# Fitting a minibinder to a Lentzea polyketide cyclase

This site on a polyketide cyclase from Lentzea poses a mixed chemical problem. A helical surface exposes phenylalanine and aliphatic side chains among histidines and charged groups, with tryptophans on the neighboring strands. A binder has to cover the nonpolar surface without leaving buried polar groups unpaired.

Target sequence: MDVTTLALTVELEVAAPADEVFDAVSDPTRVPAWSPECVHVEWTDGAAAAVPGARFSARNRAGEWEWEVMCEVVEVRKPRTFSWVVLGLHDPSLPSSTWRYELTDRPGGGTLITQTFRHGAGGSHLVTAMRTEPEHADALYEFRRGVLLHNITTTMRATATELGWLRE

Starting minibinder, 70 residues: MKFEVTKLELLKFFNELYPEIPTSEIYYYFMSISGNEVTEEEIERIKEIIRKQSPEILKRFEEFLERVRR

Here is the predicted structure of the unmutated complex.
């Protein structure tokens, strides 16, 4: 499998206006409250807000495993689009992934949240594992895809639940 | 003693459970297993991770191991 084919789209319709949804999803420092694996996010290199070029670090935990990634904001268009990249493992100029929120107004005053992930050409733990264990590569690719789908879906639903966006 | 289950067989089992139980903890634990052979200690660690999430899935995993071990 070619990692650059690894792409996901997850949608969630919420009963909140796009401005409110945007303010929540465009603040990466709030992600630890919602994510199954992210435990801390902080702006780095003098950044203090989500603007293009701003960098933030994310510290993650899964059981006994902890790791850190560096991210860079690439697009901010309130209340429509928020996007960032994860910097590549061995070459920060080659992103390992691109993450994007798109918010679309819905009839009746709600918002459709669309989150996309795409693995880029840069290094990641998945790339290293597939390279090290070629006989397991396809199964590792599919496993990572399932974990990503679960994490994205869980984070979006936890956000919406905590902020009271779900219709009753 | 022959190997009871391989890493590939385990990966396939968990891929078939998608979307029921793919968690990052199980994924990253698999990243820490070297080679194709899986030790009894590693199997017990996987059971422990599953038990925290779902006793029902743990039962399915144990049934799978019995089928493979035969």
């Amino acid at each position: 499998m070619d990692v650059t084919t690894l792409a996901l789209t997850v949608e969630l319709e919420v009963a909140a206006p796009a401005d409110e949804v945007f303010d929540a999803v465009s603040d990466p420092t709030r992600v630890p409250a919602w994510s199954p694996e992210c435990v801390h996010v902080e702006w780095t290199d003098g950044a203090a807000a989500a603007v293009p070029g701003a960098r933030f670090s994310a510290r993650n935990r899964a059981g006994e495993w902890e790791w850190e990634v560096m991210c860079e904001v690439v697009e901010v268009r309130k209340p429509r689009t928020f996007s960032w990249v994860v910097l590549g493992l061995h070459d920060p100029s080659l992103p390992s992934s691109t993450w994007r929120y798109e918010l679309t107004d819905r009839p009746g005053g709600g918002t459709l949240i669309t989150q996309t992930f795409r693995h880029g050409a840069g290094g990641s733990h998945l790339v290293t594992a597939m390279r090290t264990e070629p006989e397991h590569a396809d199964a590792l690719y599919e496993f990572r895809r399932g974990v990503l789908l679960h994490n994205i879906t869980t984070t979006m639903r936890a956000t919406a639940t905590e902020l009271g966006w779900l219709r009753e | 003693m022959k190997f009871e289950v391989t890493k590939l067989e385990l990966l396939k089992f968990f891929n078939e459970l998608y979307p029921e139980i793919p968690t990052s903890e199980i994924y990253y634990y698999f990243m820490s297993i070297s080679g194709n052979e899986v030790t009894e200690e590693e199997i017990e660690r996987i059971k422990e991770i599953i038990r925290k999430q779902s006793p029902e899935i743990l039962k399915r995993f144990e049934e799978f191991l019995e089928r493979v071990r035969r």

All structures and substitution effects here are inferred from computed models, not measured. Each candidate is built on the baseline, the best design so far, and compared with it. Target residues are labeled as such, and all others belong to the binder.

## Lys7→Tyr/Leu11→Met

In helix 1, Lys7 forms a salt bridge with target Glu133, while Leu11 nestles among target His136, Ala139, Leu140 and Phe143. The pair is a predicted loser by a wide margin. The candidate cannot be placed reliably, so its contacts are unknown, although tyrosine lacks the charge needed for the salt bridge.

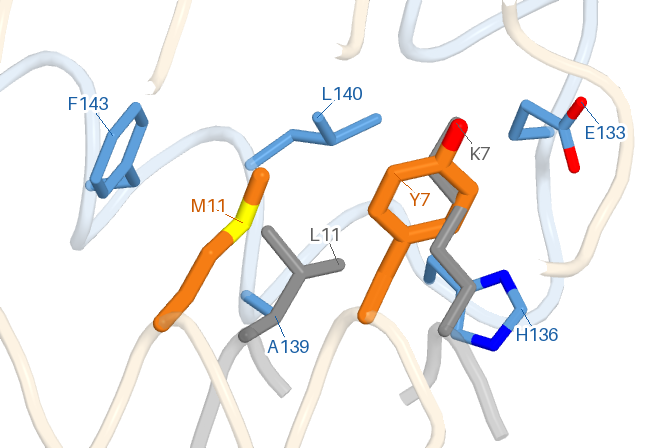
Lys7→Tyr/Leu11→Met near target Glu133, His136 and Phe143, with old side chains gray, new ones orange and target residues blue. Each close-up shows one of several predicted models, with close polar atoms joined by dashes; only those that persist from model to model count as bonds in the text.

## Leu8→Phe/Thr23→Ser

Leu8 rests on target His136, and loop residue Thr23 grazes target Phe143 and Val147. There is reason to expect weaker binding from these substitutions. Phe8 adds contact with target Glu135 and Ser23 stays peripheral, but Tyr18 leaves target Gly146 and Leu149, which may outweigh the addition.

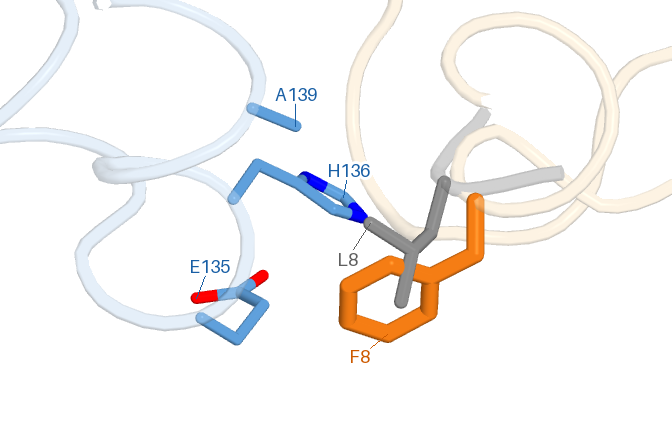
Leu8→Phe beside target Glu135, His136 and Ala139.

## Asn15→His/Tyr28→Leu

Asn15 hydrogen-bonds to the backbone of target Ala139 and Phe143, and Tyr28 in helix 2 lies against target Trp65 and Trp67. This candidate shows a large loss in predicted affinity. Its placement is too uncertain to read contacts from, so the missing amide and the missing aromatic ring are both suspects.

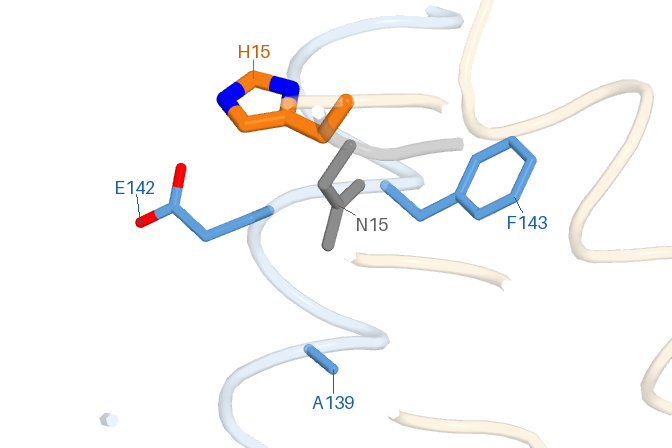
Asn15→His, laid onto the baseline pose, near target Ala139, Glu142 and Phe143.

## Phe14→Ile/Ser32→Tyr

Phe14 meets target Phe143, and Ser32 meets target Trp65. Modelled binding is far weaker than the baseline's. Both new residues keep those partners, while Tyr18 loses target Leu149. Branched isoleucine may be a poor substitute for ring-to-ring packing.

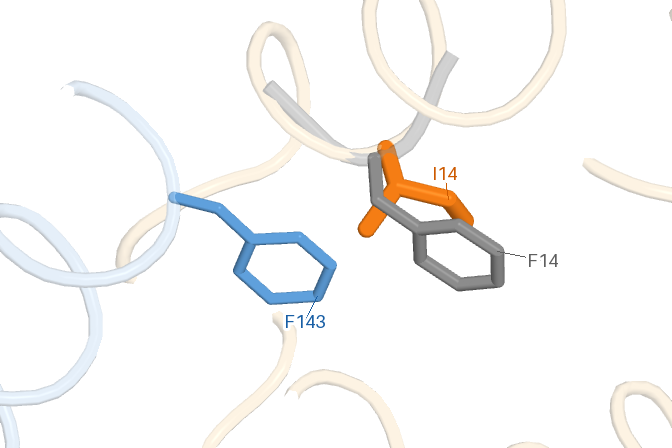
Phe14→Ile against target Phe143.

## Tyr18→Ala/Tyr27→Phe

Tyr18, late in helix 1, covers target Gly146 and Leu149, while Tyr27 in helix 2 contacts target Phe143, Arg144 and Val147. This form is predicted to grip more tightly and becomes the baseline.

Ala18 settles against target Phe143 and Gly146, and Phe27 keeps target Phe143 and Arg144. Pro19 now reaches target Gly146, and Tyr28 reaches target His125. Glycine leaves a helix surface open, so a small methyl group opposite it may allow a closer approach. Removing the hydroxyl at position 27 could also make that ring easier to bury.

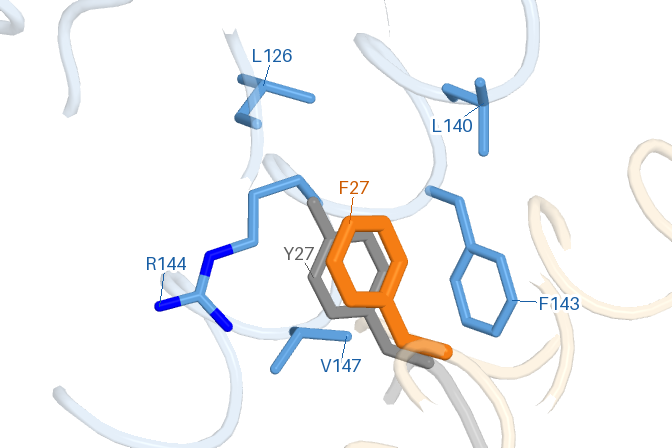
Tyr27→Phe among target Leu140, Phe143, Arg144 and Val147.

## Ile26→Thr/Arg45→Trp

Ile26 sits against target Phe143, and Arg45 in helix 3 forms a salt bridge with target Glu64. The prediction makes this pair a heavy loser. Thr26 keeps its partner, but Trp45 finds no lasting contact. Both the lost charge pair and the added polarity beside the target ring are plausible costs.

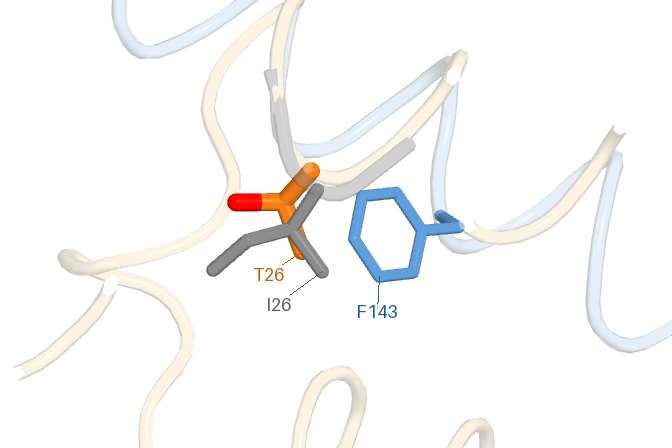
Ile26→Thr beside target Phe143.

## Phe14→Leu/Tyr29→Leu

Phe14 leans on target Phe143, while Tyr29 only brushes target Trp65. These substitutions are expected to weaken binding greatly. Each leucine packs against the corresponding partner, but Phe30 loses target Phe143 and Pro19 loses target Gly146. The ring at position 14 may help organize the surrounding packing.

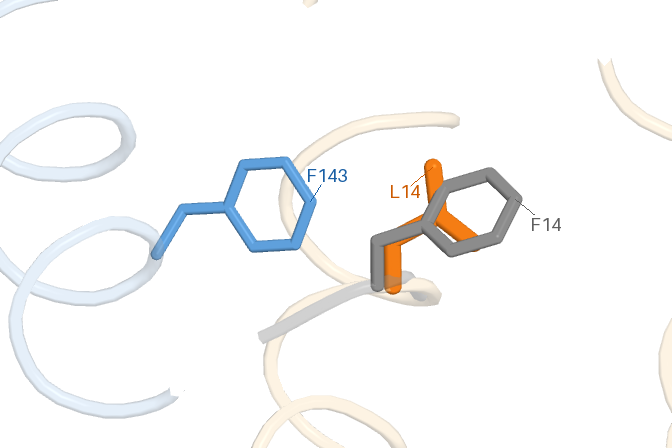
Phe14→Leu against target Phe143.

## Leu8→Lys/Phe14→Val

Leu8 and Phe14 contact target His136 and Phe143, respectively. Predicted affinity falls steeply. Lys8 scarcely reaches its partner, and although Val14 still meets target Phe143, Leu11 and Thr23 no longer do. New hydrogen bonds from Ser24 apparently cannot make up for the thinner nonpolar cover.

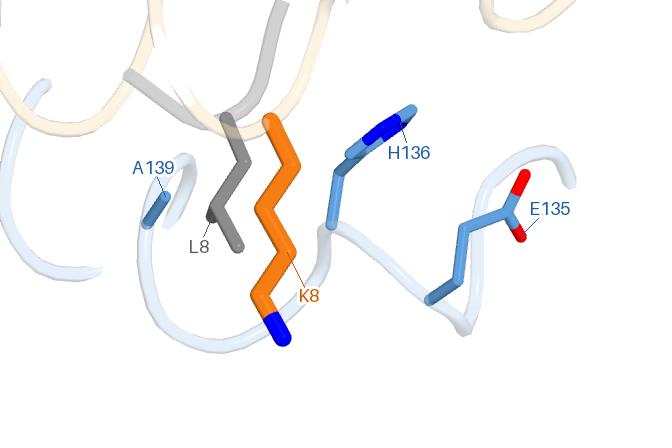
Leu8→Lys near target Glu135, His136 and Ala139.

## Lys7→Arg/Arg45→Ile

Lys7 pairs with target Glu133, and Arg45 with target Glu64. Computed binding is much weaker than the baseline's. Arg7 preserves its salt bridge, whereas Ile45 has no stable partner and Asn36 loses its hydrogen bond to target His136. This again suggests that Arg45 matters, without isolating it.

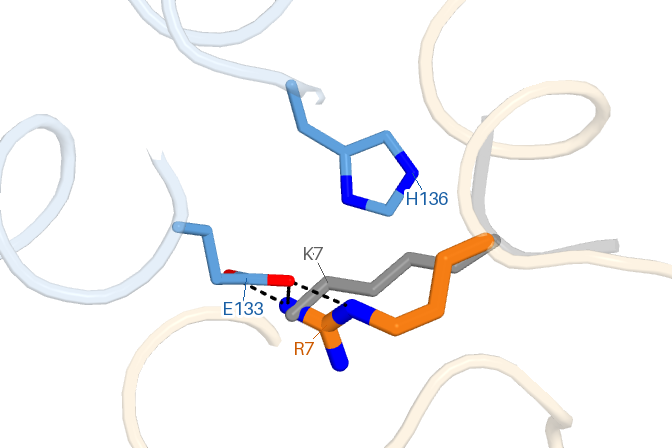
Lys7→Arg beside target Glu133 and His136.

## Leu8→Glu/Ala18→Leu

Leu8 lies on target His136, and Ala18 on target Phe143 and Gly146. This form is predicted to hold the target far less tightly. Glu8 makes only glancing contact. Leu18 keeps alanine's partners, but Pro19 comes off target Gly146, perhaps because the larger side chain props the helices apart.

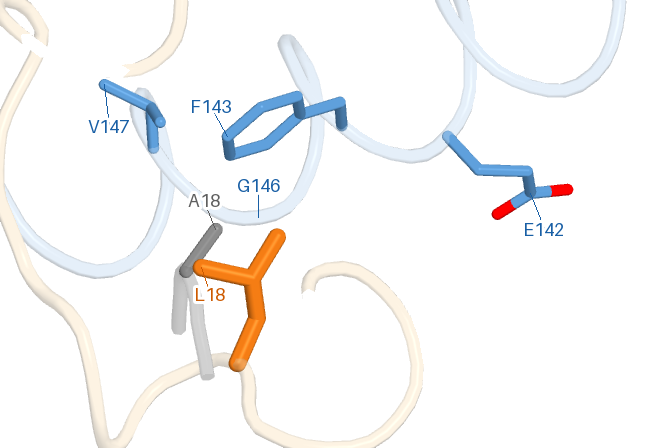
Ala18→Leu facing target Phe143, Gly146 and Val147.

## Pro22→Ile/Phe30→Gln

Loop residue Pro22 touches target His150, and Phe30 in helix 2 touches target Phe143. This pair is a predicted loser. Ile22 lies across target Phe143, Gly146 and Val147, apparently displacing Ala18 and Pro19, while polar Gln30 merely skims target Leu140.

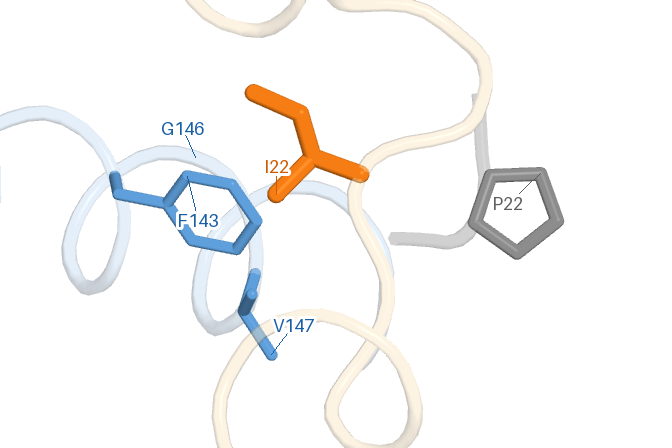
Pro22→Ile near target Phe143, Gly146 and Val147, with the old binder laid onto the new pose.

## Glu20→Ser/Pro22→Phe

Glu20 brushes target His150, where Pro22 also rests. There is reason to expect much weaker binding. Ser20 has no persistent contact, and Phe22 takes over target Phe143 and Gly146 from Ala18. A bulky hydrophobic residue in this loop seems to compete with helix 1 for the same surface.

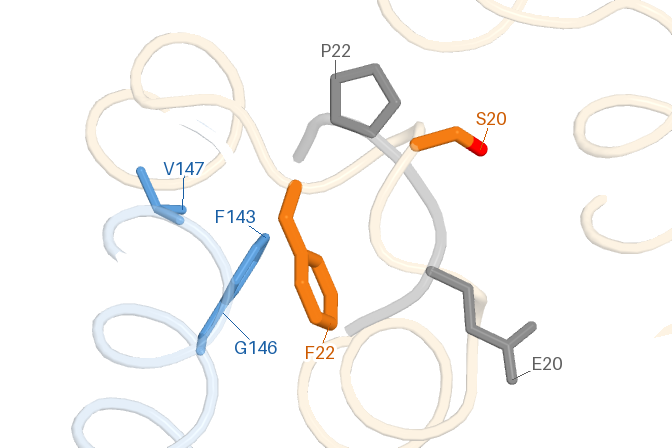
Glu20→Ser/Pro22→Phe near target Phe143, Gly146 and Val147, with the old binder laid onto the new pose.

## Asn15→Lys/Glu20→Gly

Asn15 contacts target Glu142 and hydrogen-bonds to the backbone of target Phe143, while Glu20 grazes target His150. The result is a large predicted affinity loss. Lys15 keeps only target Glu142, Gly20 has no steady partner, and Ala18 and Pro19 lose their packing. Losing the amide, or adding a flexible glycine, may unsettle the end of helix 1.

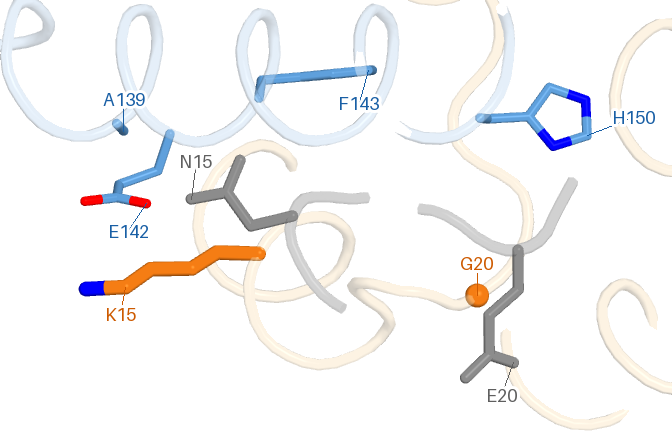
Asn15→Lys/Glu20→Gly with target Glu142, Phe143 and His150.

## Ala18→Ser/Phe27→Lys

Ala18 contacts target Phe143 and Gly146, and Phe27 contacts target Phe143 and Arg144. Modelled binding falls far below the baseline's. Ser18 disengages, and Lys27 brings a positive charge close to target Arg144. Charge repulsion and lost nonpolar contact are both likely penalties.

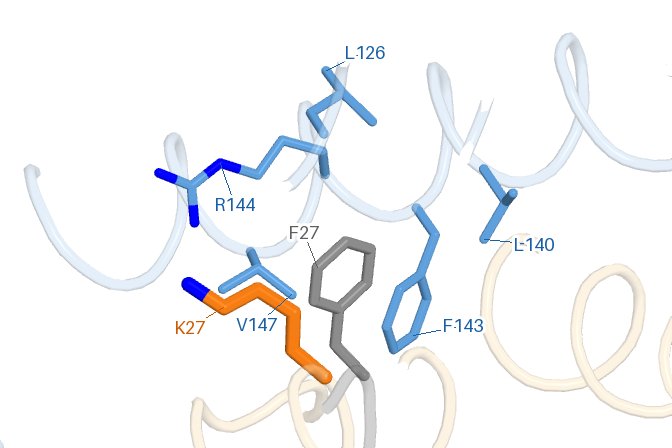
Phe27→Lys among target Leu140, Phe143, Arg144 and Val147.

## Ala18→Tyr/Glu42→Gln

Ala18 sits on target Phe143 and Gly146, whereas Glu42 in helix 3 has no regular target partner. The predicted grip is looser. Tyr18 returns to target Gly146 and Leu149, but Pro19, Pro22 and Thr23 each lose a contact. Since Gln42 also stays off the target, this reversal suggests that alanine contributes to the earlier gain.

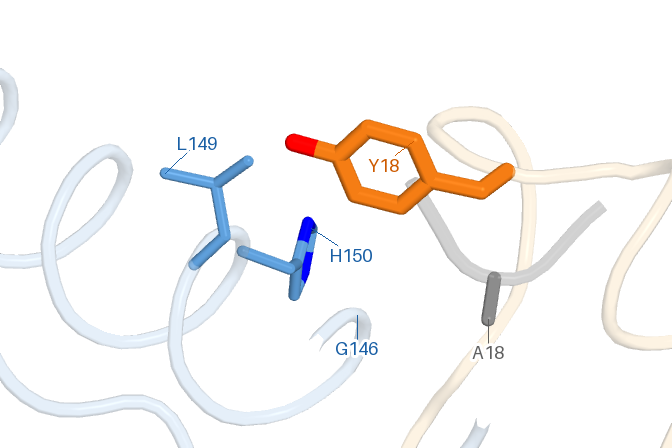
Ala18→Tyr near target Gly146, Leu149 and His150, with the old binder laid onto the new pose.

## Asn15→Gln/Pro22→Asn

Asn15 lies against target Glu142 and Phe143, hydrogen-bonding to the latter's backbone, and Pro22 rests on target His150. This pair is a predicted winner and becomes the baseline.

Gln15 keeps the packing without the hydrogen bond, while Asn22 makes a backbone hydrogen bond with target His150. Tyr29 settles onto target Trp65 as Met31 eases off target Ala129. Replacing proline with a small polar residue may free the loop without crowding Ala18, although neither substitution is tested alone.

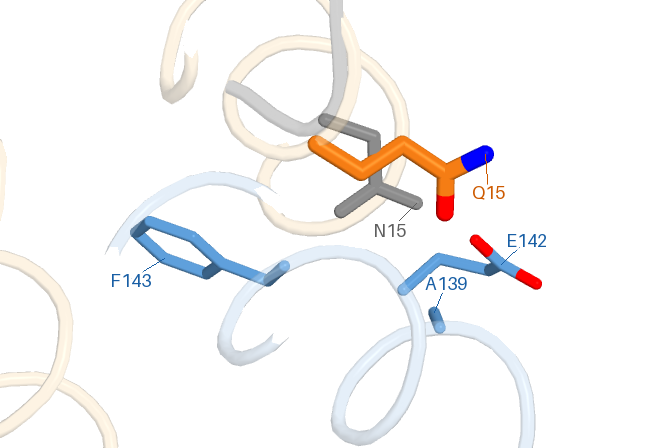
Asn15→Gln beside target Ala139, Glu142 and Phe143.

## Phe14→Glu/Asn36→Met

Phe14 adjoins target Phe143, and loop residue Asn36 hydrogen-bonds to target His136. Binding is expected to weaken sharply. Glu14 puts a carboxylate against the target ring, probably at a high desolvation cost. Met36 gives up the hydrogen bond, and those from Asn22 and Tyr28 also disappear.

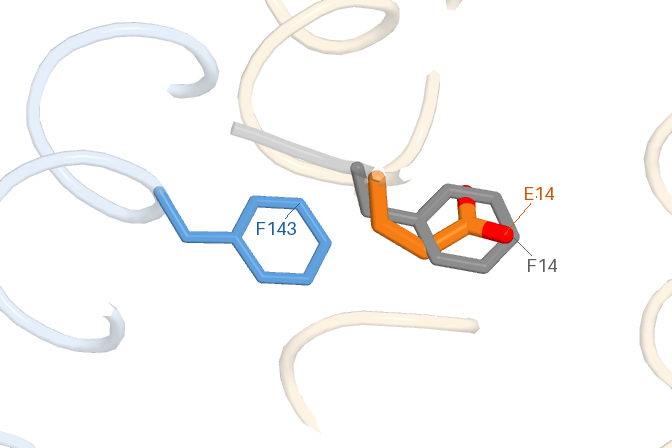
Phe14→Glu against target Phe143.

## Phe30→Leu/Met31→Leu

Phe30 contacts target Phe143, while Met31 skims target His125 and Ala129. Predicted affinity is about level, so the baseline stays. Leu30 draws back from the ring as Leu31 closes on target Ala129, and the two effects may cancel.

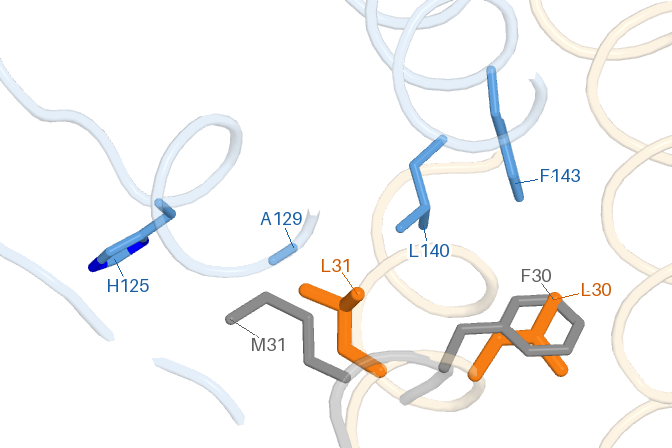
Phe30→Leu/Met31→Leu near target His125, Ala129, Leu140 and Phe143.

## Phe14→Ile/Ala18→Val

Both original residues touch target Phe143, and Ala18 also meets target Gly146 and Val147. Computed binding is far weaker than the baseline's. Both replacements still reach the ring, and Val18 gains a backbone hydrogen bond with target His150, but Asn22 loses its own and Pro19 leaves target Gly146. Beta-branched side chains may fit this closely packed helix poorly.

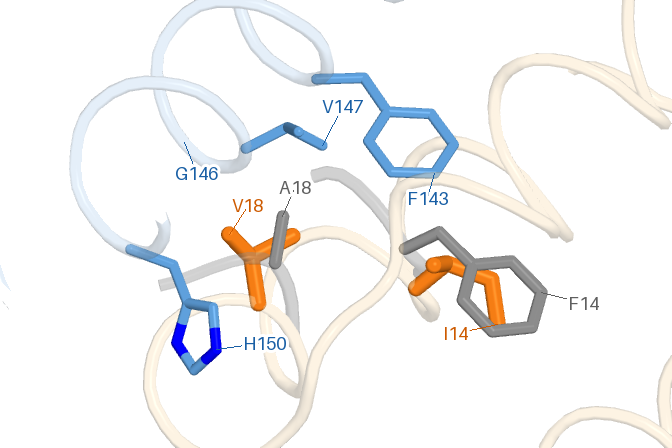
Phe14→Ile/Ala18→Val with target Phe143, Gly146, Val147 and His150.

## Tyr18→Ala/Tyr27→Phe/Asn15→Gln/Pro22→Asn

The best design carries these four substitutions. Its interface is modelled with confidence, and it is predicted to bind far better than the starting design.

Final sequence: MKFEVTKLELLKFFQELAPEINTSEIFYYFMSISGNEVTEEEIERIKEIIRKQSPEILKRFEEFLERVRR

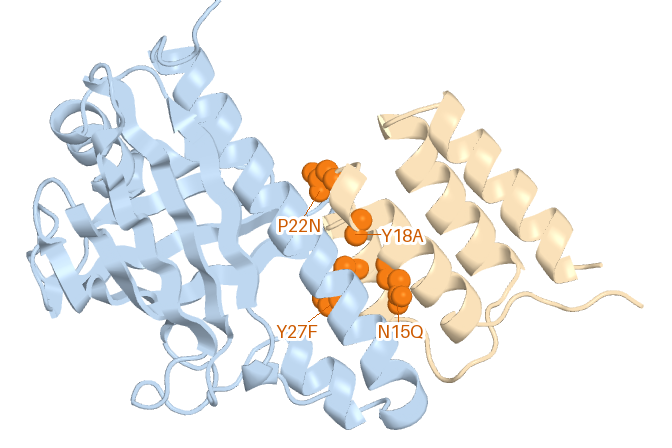
The final complex, with the target pale blue, the binder pale orange and the substituted side chains as orange spheres.

## What this target wants

The predictions favor a largely nonpolar shell around target Phe143, built from Leu11, Phe14, Ala18, Ile26 and Phe27. Position 14 appears to need its aromatic ring, since every candidate replacing it fares far worse, though always with a second substitution. Position 18 is best small and nonpolar, opposite target Gly146. Phe30 is more forgiving, accepting leucine alongside Leu31.

Around that core, the models favor Leu8 on target His136, Tyr28 on target Trp65 and Trp67, neutral amides at positions 15, 22 and 36, and salt bridges from Lys7 and Arg45 to target Glu133 and Glu64. They argue against charges in the core, a positive side chain beside target Arg144, bulky hydrophobic residues at position 22, and giving up either salt bridge.